# Mutations in a minibinder against bacterial acyl carrier protein

Target, bacterial acyl carrier protein: MTRDDIMEKVVEVLEDALGADPEDIVPAASLTADLDAESIDFLDIVFKLEQTFGFKVGQGELFPENMTDNEEWVQGDDITEAGMAMLQEKLPHVDLTPVIESKKVSKLAGIVTVDSIVNFVERKLDAAG

Starting binder: SDFSEILEFLRFLIDKGDFRNERTVEKFQRYFDILAQQAESGGELEAVRELRREFLEKVLENQ

Folding the sequences together gives this model.
């Protein structure tokens, strides 16, 4: 399955889950900031991705969980070295540049884009072999 | 496995507690229906019903 094939199916998933216009579902679009996704929509997206591509998605694999309660990872709005390492390990599909450069946990808001979803699916299918 | 993972994720979202959008509430209700259909024991069905009850209480509190 090519990346273009994955993108077409991801657009359909996001259109279904979010009610977004397909012309707005572009690679750089943030799911929350640009496509108006809410927390439950990520469960719906996960479920639809599993049905469409035949893999399983674990809790926290696709979208970052709230890390502000963990003083090892976050102190105020600042992400620690341990927190940054955890994010990079858990979210290899996400372009974390805004968070890495700022070290601010507030920059995680809106960090997951359409391209992040395509990257995630691509990595999952490669792992399955 | 899928039942437990979905139930645990719904519990997590409910504890985070932002349900002001009617579309969002409808999605929760749909996933509770799915879990109730997938429940393989009385214990699993009761776990779904208990979480649904907690959810609805939080929805009313946010009004």
């Amino acid at each position: 399955m090519t990346r273009d094939d994955i993108m077409e199916k991801v657009v359909e998933v996001l259109e279904d889950a979010l009610g977004a216009d397909p012309e707005d579902i572009v690679p750089a679009a943030s799911l929350t900031a640009d496509l108006d996704a809410e927390s439950i929509d990520f469960l719906d997206i996960v479920f639809k991705l599993e049905q469409t591509f035949g893999f399983k998605v674990g809790q926290g694999e696709l979208f970052p969980e709230n890390m502000t309660d963990n003083e090892e990872w976050v102190q105020g709005d600042d992400i620690t070295e341990a927190g940054m390492a955890m994010l990079q390990e858990k979210l290899p599909h996400v372009d974390l540049t805004p968070v890495i450069e700022s070290k601010k946990v507030s920059k995680l808001a809106g960090i997951v884009t359409v391209d992040s979803i395509v990257n995630f699916v691509e990595r999952k299918l490669d792992a399955a072999g | 496995s899928d039942f437990s993972e979905i139930l645990e994720f719904l519990r997590f979202l409910i504890d985070k507690g932002d349900f002001r959008n009617e579309r969002t509430v409808e999605k929760f209700q749909r996933y509770f229906d799915i879990l109730a259909q997938q429940a393989e024991s009385g214990g699993e069905l009761e776990a779904v019903r208990e979480l649904r009850r907690e959810f609805l209480e939080k929805v009313l509190e946010n009004q």

All structures and binding effects described here were predicted by computation, and none was measured in a laboratory.

## E5D

The E5D mutant was predicted to bind about as tightly as the starting binder, which remained the template, the best design so far. Binder position 5, in helix 1, made no steady contact with the target as either glutamate or aspartate. An unfavorable approach between binder R30 and the like-charged target K48 disappeared, without evident benefit.

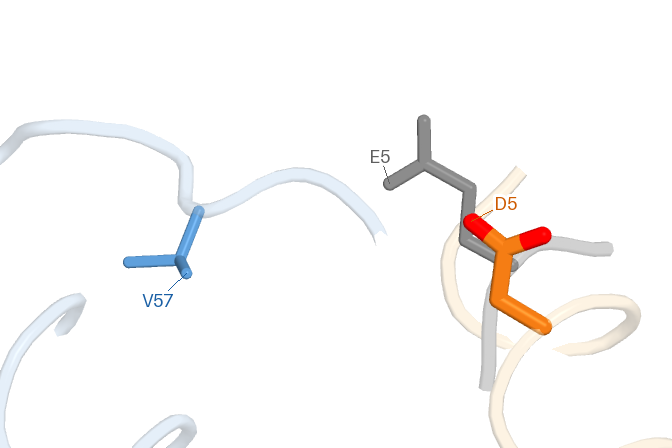
E5D near target V57, with the old side chain in gray, the new one in orange and target residues in blue. Dashes in these pictures mark polar contacts in a single prediction; a bond that most other predictions lack is treated as absent in the text.

## D2Y

D2Y left predicted binding essentially unchanged and was not kept. In the binder's N-terminal loop, D2 had formed a salt bridge with target K56. Tyrosine instead lay against target F47 and hydrogen-bonded to target E50, so the new interactions may simply have balanced the lost ion pair.

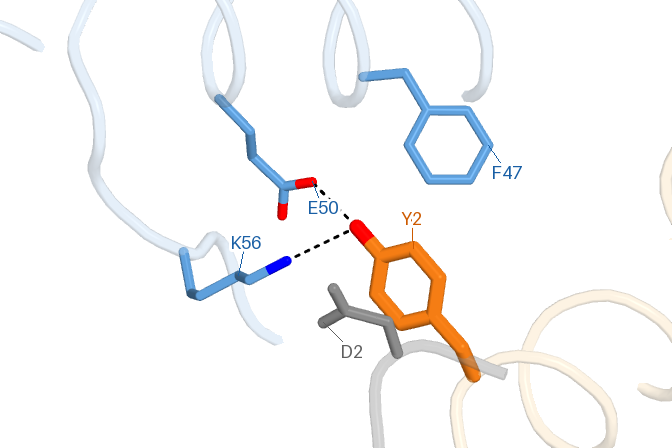
D2Y with target F47, E50 and K56.

## S1M

S1M brought a predicted gain and became the template. The serine at the binder's N-terminus had no lasting contact with the target, whereas methionine nestled against target L43 and V46. Its backbone also hydrogen-bonded to target E50 and to the backbone of target V57. The flexible, nonpolar side chain probably anchored the end of the chain where those bonds could form.

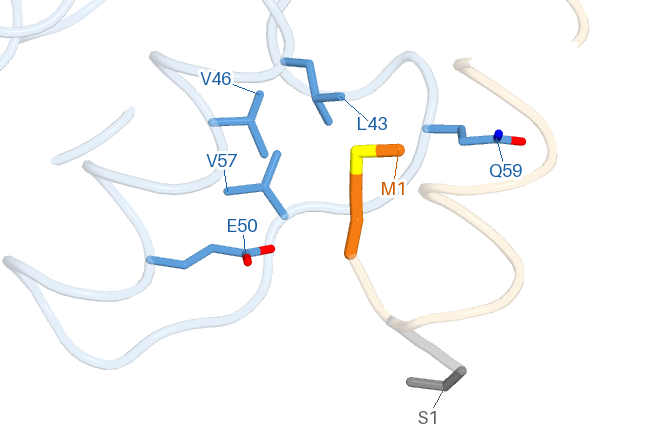
S1M, with the old binder laid onto the new pose, beside target L43, V46, E50, V57 and Q59.

## E5Q

With E5Q, no real change in affinity was predicted, and the template stood. Glutamate and glutamine both only grazed target G58 and Q59, suggesting that the charge at this peripheral binder position mattered little.

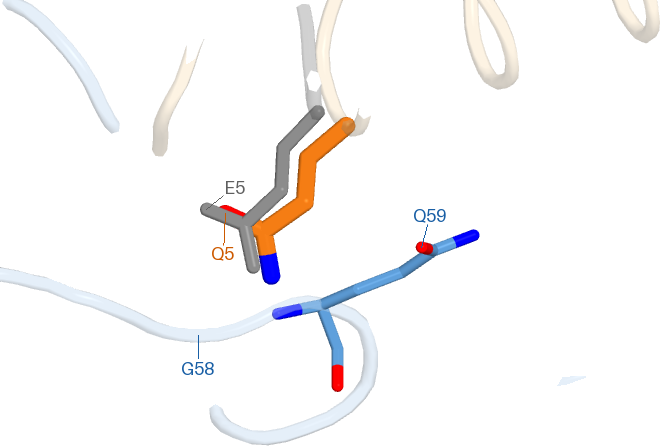
E5Q beside target G58 and Q59.

## I6T

The I6T mutant was expected to be a stronger binder and was carried forward. In binder helix 1, threonine rested against target L43 just as isoleucine had. It is smaller and more polar while keeping a branched shape, but the contacts did not explain the gain.

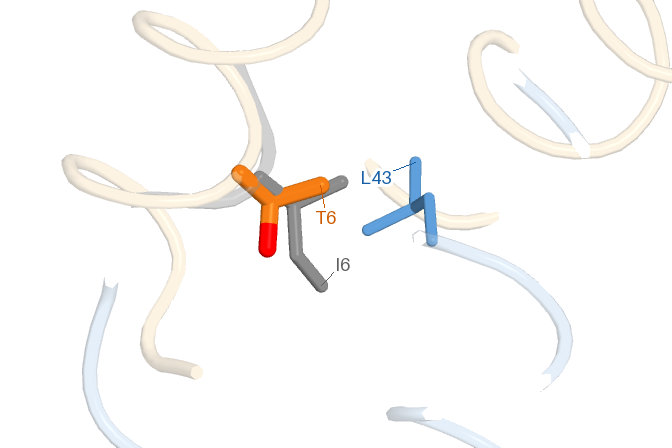
I6T against target L43.

## R23Y

R23Y gave a predicted loss and was discarded. From binder helix 2, R23 had formed salt bridges with target E38 and D41, while the neutral tyrosine found no steady partner. Binder R20 took up a salt bridge with E38, but hydrogen bonds from binder N21 to E38 and from binder K27 to the backbone of target A17 were lost. This acidic patch appeared to prefer a positive charge at position 23.

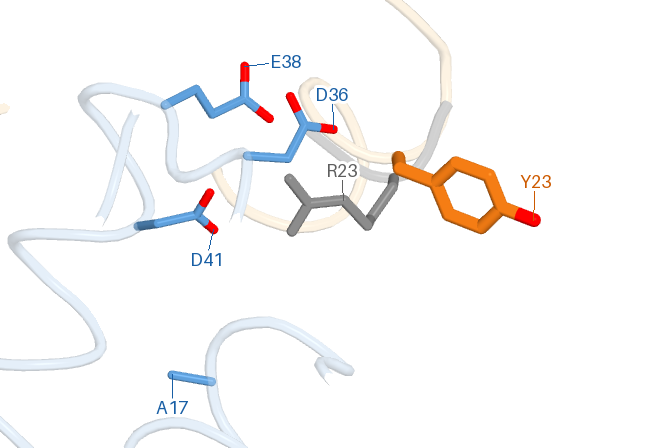
R23Y with target A17, D36, E38 and D41.

## K27F

The K27F mutant was predicted to bind far more weakly and was rejected. K27, in binder helix 2, had laid its side chain along target I40 and D44, formed salt bridges with target D41 and D44, and hydrogen-bonded to the backbone of target A17.

With phenylalanine, the binder could not be placed reliably on the target, so no new contacts could be assigned. An aromatic ring supplies neither the charge nor the hydrogen-bond donor of lysine, which probably accounted for the loss.

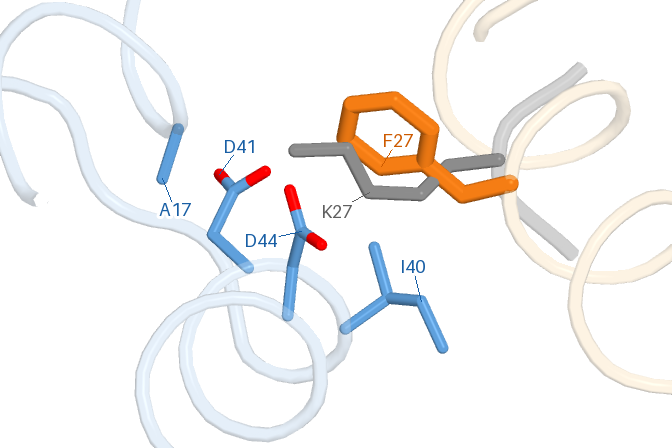
K27F with target A17, I40, D41 and D44.

## D18E

D18E was predicted to tighten binding and joined the template. Aspartate, in the loop between the binder's helices, had only brushed target S39. Glutamate, longer by a methylene group, reached it with a hydrogen bond, a plausible source of the gain. Elsewhere, binder M1 gained contact with target G58, and binder T24 exchanged its hydrogen bond to target E38 for a packing contact.

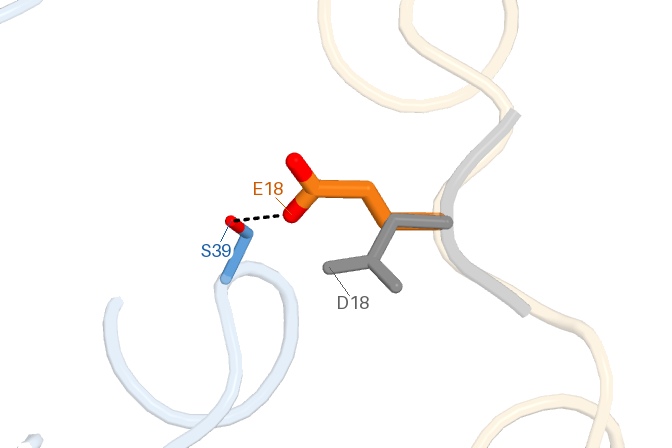
D18E beside target S39.

## M1H

The M1H mutant was expected to be a weaker binder, so methionine stayed. Histidine preserved the backbone hydrogen bonds and the contacts with target L43, V46 and Q59. It lost target G58 but added contact with target F47 and a hydrogen bond to the backbone of target V57. The contacts alone did not explain the loss, although a rigid, polar ring may fit the aliphatic surface less well than methionine.

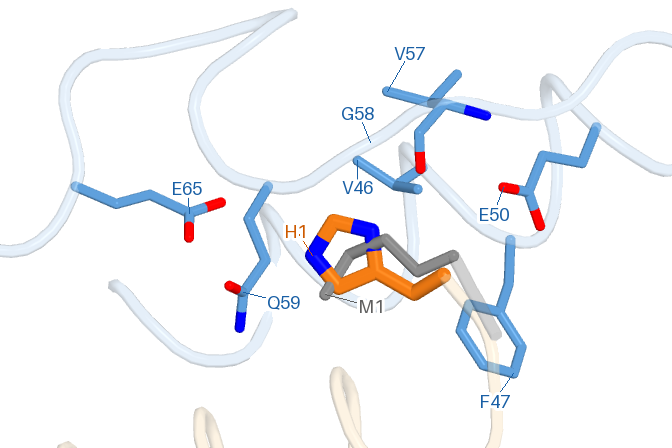
M1H among target V46, F47, E50, V57, G58, Q59 and E65.

## E5Y+F9W+Y31W

A large predicted loss followed E5Y+F9W+Y31W, and none of these mutations was kept. In binder helix 1, Y5 only skimmed target Q59, which E5 had by then been lying against. W9 retained the phenylalanine's contact with target L43 and extended to target V46 and F63. In helix 2, W31 kept target L43 and F47 and reached target I40, but lost the tyrosine's packing and hydrogen bond with target D44.

Binder M1 also lost its backbone hydrogen bond to target V57. The larger rings may have crowded the interface, though no single mutation could be blamed.

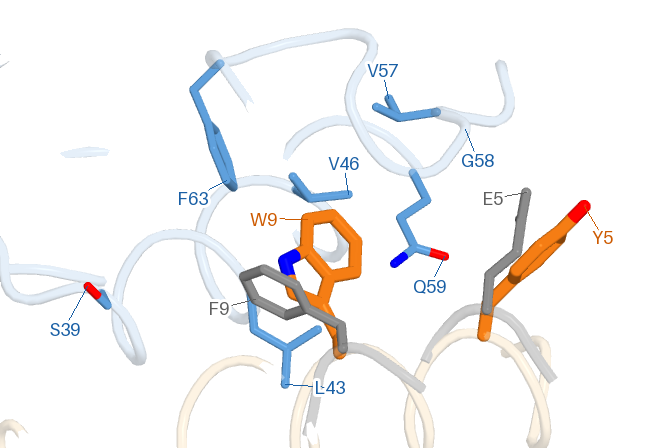
F9W and E5Y with target S39, L43, V46, V57, G58, Q59 and F63.

## L13M

L13M made no appreciable difference to predicted binding, and leucine was retained. Both side chains reached from binder helix 1 to target S39 and I40, although binder M1 slipped away from target G58 in the mutant. The site seemed to accept either medium-sized nonpolar residue.

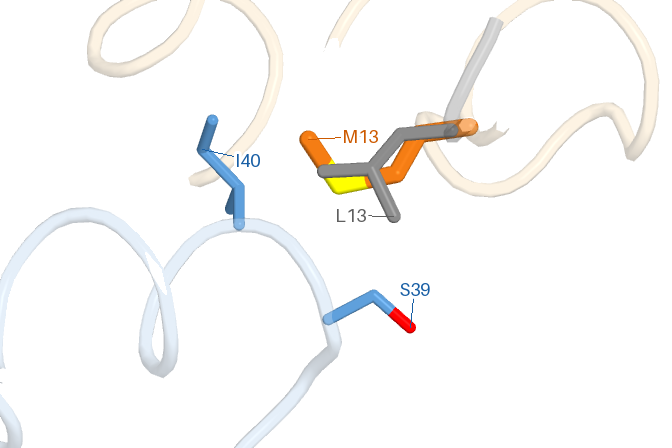
L13M against target S39 and I40.

## F9S+T24V+Y31F

The F9S+T24V+Y31F mutant was predicted to bind more tightly and became the new template. Binder S9 still touched target L43, and its hydroxyl allowed hydrogen bonds to target Q59 and E65 that phenylalanine could not make. V24 sat against target E38 and I40, as the similarly shaped threonine had. F31 gave up the tyrosine's hydrogen bond to target D44 but stayed in contact with target L43, D44 and F47 and added I40.

Binder F12 also met target E65, while some contacts elsewhere lapsed, including the hydrogen bond from binder N21 to target E38. Helix 1 may have suited the polar target loop better, and helix 2 the nonpolar surface, but the contributions could not be separated.

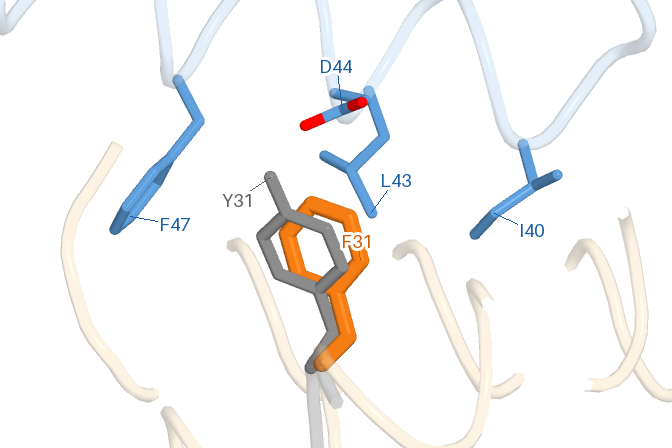
Y31F with target I40, L43, D44 and F47.

## S9H+R23H+F31I

S9H+R23H+F31I was expected to yield a much weaker binder and was set aside. Binder H9 touched target L43 and F63 but lacked the serine's hydrogen bonds to target Q59 and E65. H23 contacted and hydrogen-bonded to target D41 in place of the arginine's salt bridge. I31 kept target I40, L43 and F47 but no longer reached target D44.

Binder E5 and F12 also parted from target Q59 and E65, respectively. Each mutation removed an interaction, and any or all of them could have contributed.

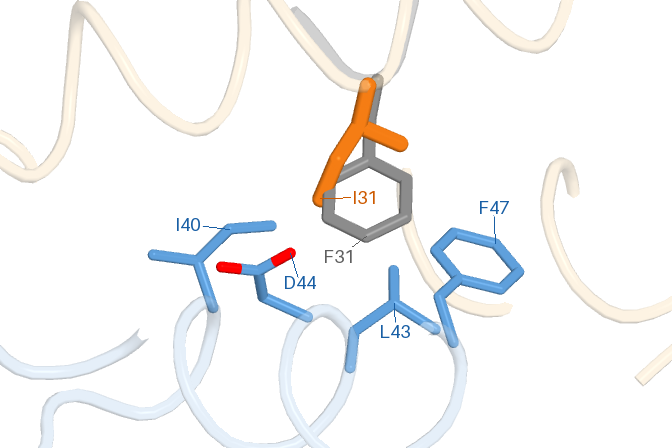
F31I with target I40, L43, D44 and F47.

## F31S

On its own, F31S produced a predicted loss, so phenylalanine remained. The binder's ring had covered target I40, L43, D44 and F47, whereas serine scarcely reached I40. Binder S9 also lost touch with L43. A small polar residue probably left this largely hydrophobic face of the target helix uncovered.

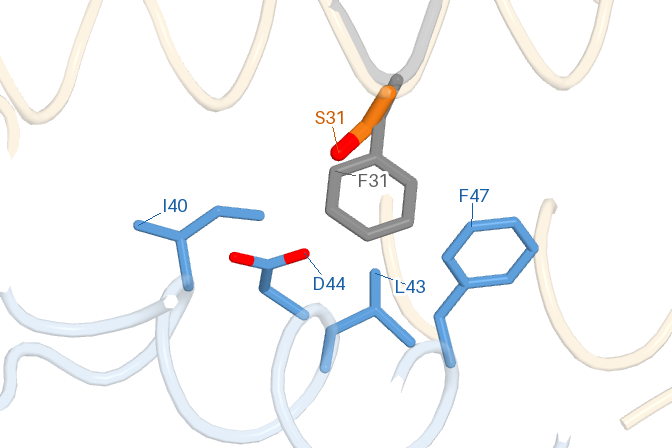
F31S facing target I40, L43, D44 and F47.

## E18D

The reversion E18D had little effect on predicted affinity, and the template kept glutamate. By this stage binder E18 only grazed target S39, and aspartate made no steady contact. Binder L13 gained contact with target L43, while binder S9 lost its hydrogen bond to target Q59. The earlier advantage of glutamate seemed to depend on context, since its hydrogen bond had already faded.

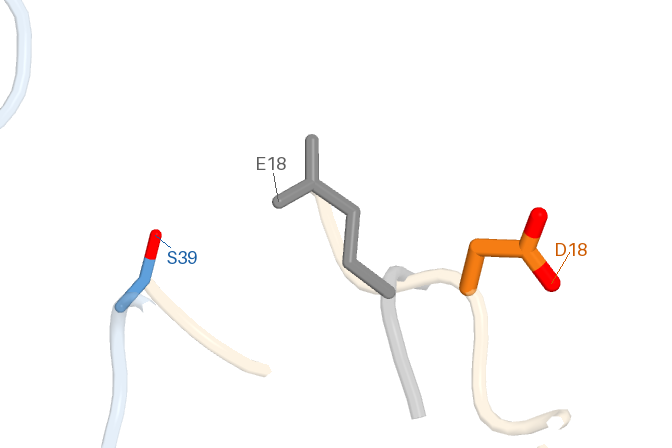
E18D near target S39.

## F28V

F28V was predicted to strengthen binding and was adopted. Both phenylalanine and valine leaned on target I40 from binder helix 2, and the only other difference was that binder S9 left target L43. The contacts gave no clear reason for the gain, though a compact nonpolar group may have fitted I40 more comfortably.

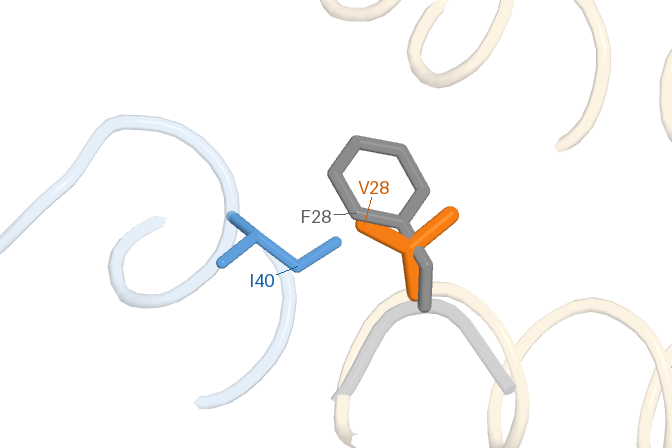
F28V against target I40.

## V28N

The V28N mutant was predicted to bind much more weakly, and valine was kept. Asparagine still touched target I40, but placed a polar amide against a hydrocarbon side chain that could offer it no hydrogen bond. Together with the preceding mutant, this suggested that binder position 28 needed to be nonpolar as well as compact.

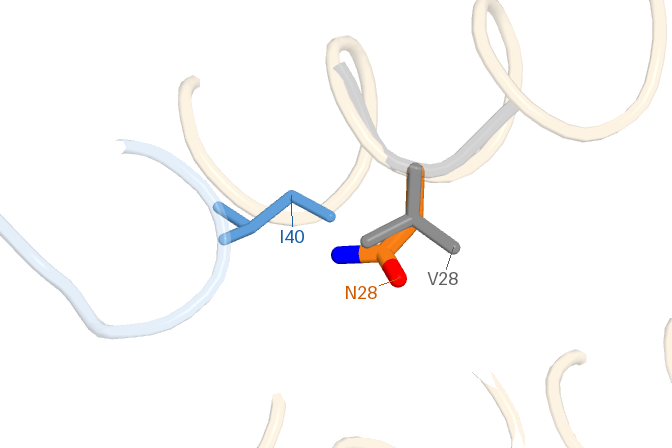
V28N against target I40.

## The final design

The best design overall carried S1M+I6T+F9S+D18E+T24V+F28V+Y31F. It was expected to be a far stronger binder than the starting design, and its interface was modelled with confidence.

Final binder: MDFSETLESLRFLIDKGEFRNERVVEKVQRFFDILAQQAESGGELEAVRELRREFLEKVLENQ

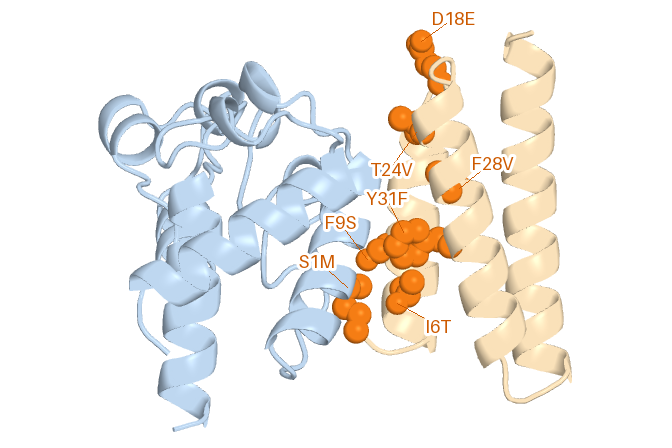
The final complex, with the target in pale blue, the binder in pale orange and the side chains that differ from the start as orange spheres.

## What the target wants from a binder

The predictions favored nonpolar cover for the target helix bearing I40, L43, V46 and F47. Binder M1 covered L43 and V46 while its backbone bonded to target E50 and V57. Binder F31 spanned I40 to F47, and L13, V24 and V28 gathered around I40, with L10 against L43 and T6 against F47. The preferred side chains were flexible and nonpolar at position 1, aromatic at 31, and compact and nonpolar at 28, while leucine or methionine served at 13.

Beside that surface, the predictions favored long, positively charged side chains facing the target's acids. Binder K27 bridged target D41 and D44 and bonded to the backbone of A17, and binder R23 paired with D41. Toward target Q59 and E65, a small hydrogen-bonding serine at binder position 9 was favored, though only in combination with other mutations.

The changes to avoid, according to the predictions, were aromatic replacements for binder K27 or R23 and the polar residues tried on the hydrophobic surface: histidine at 1, asparagine at 28 and serine at 31. The combination with tryptophans at 9 and 31 was also strongly disfavored. More contact did not by itself mean tighter predicted binding, and the match in size, polarity and charge appeared to matter more.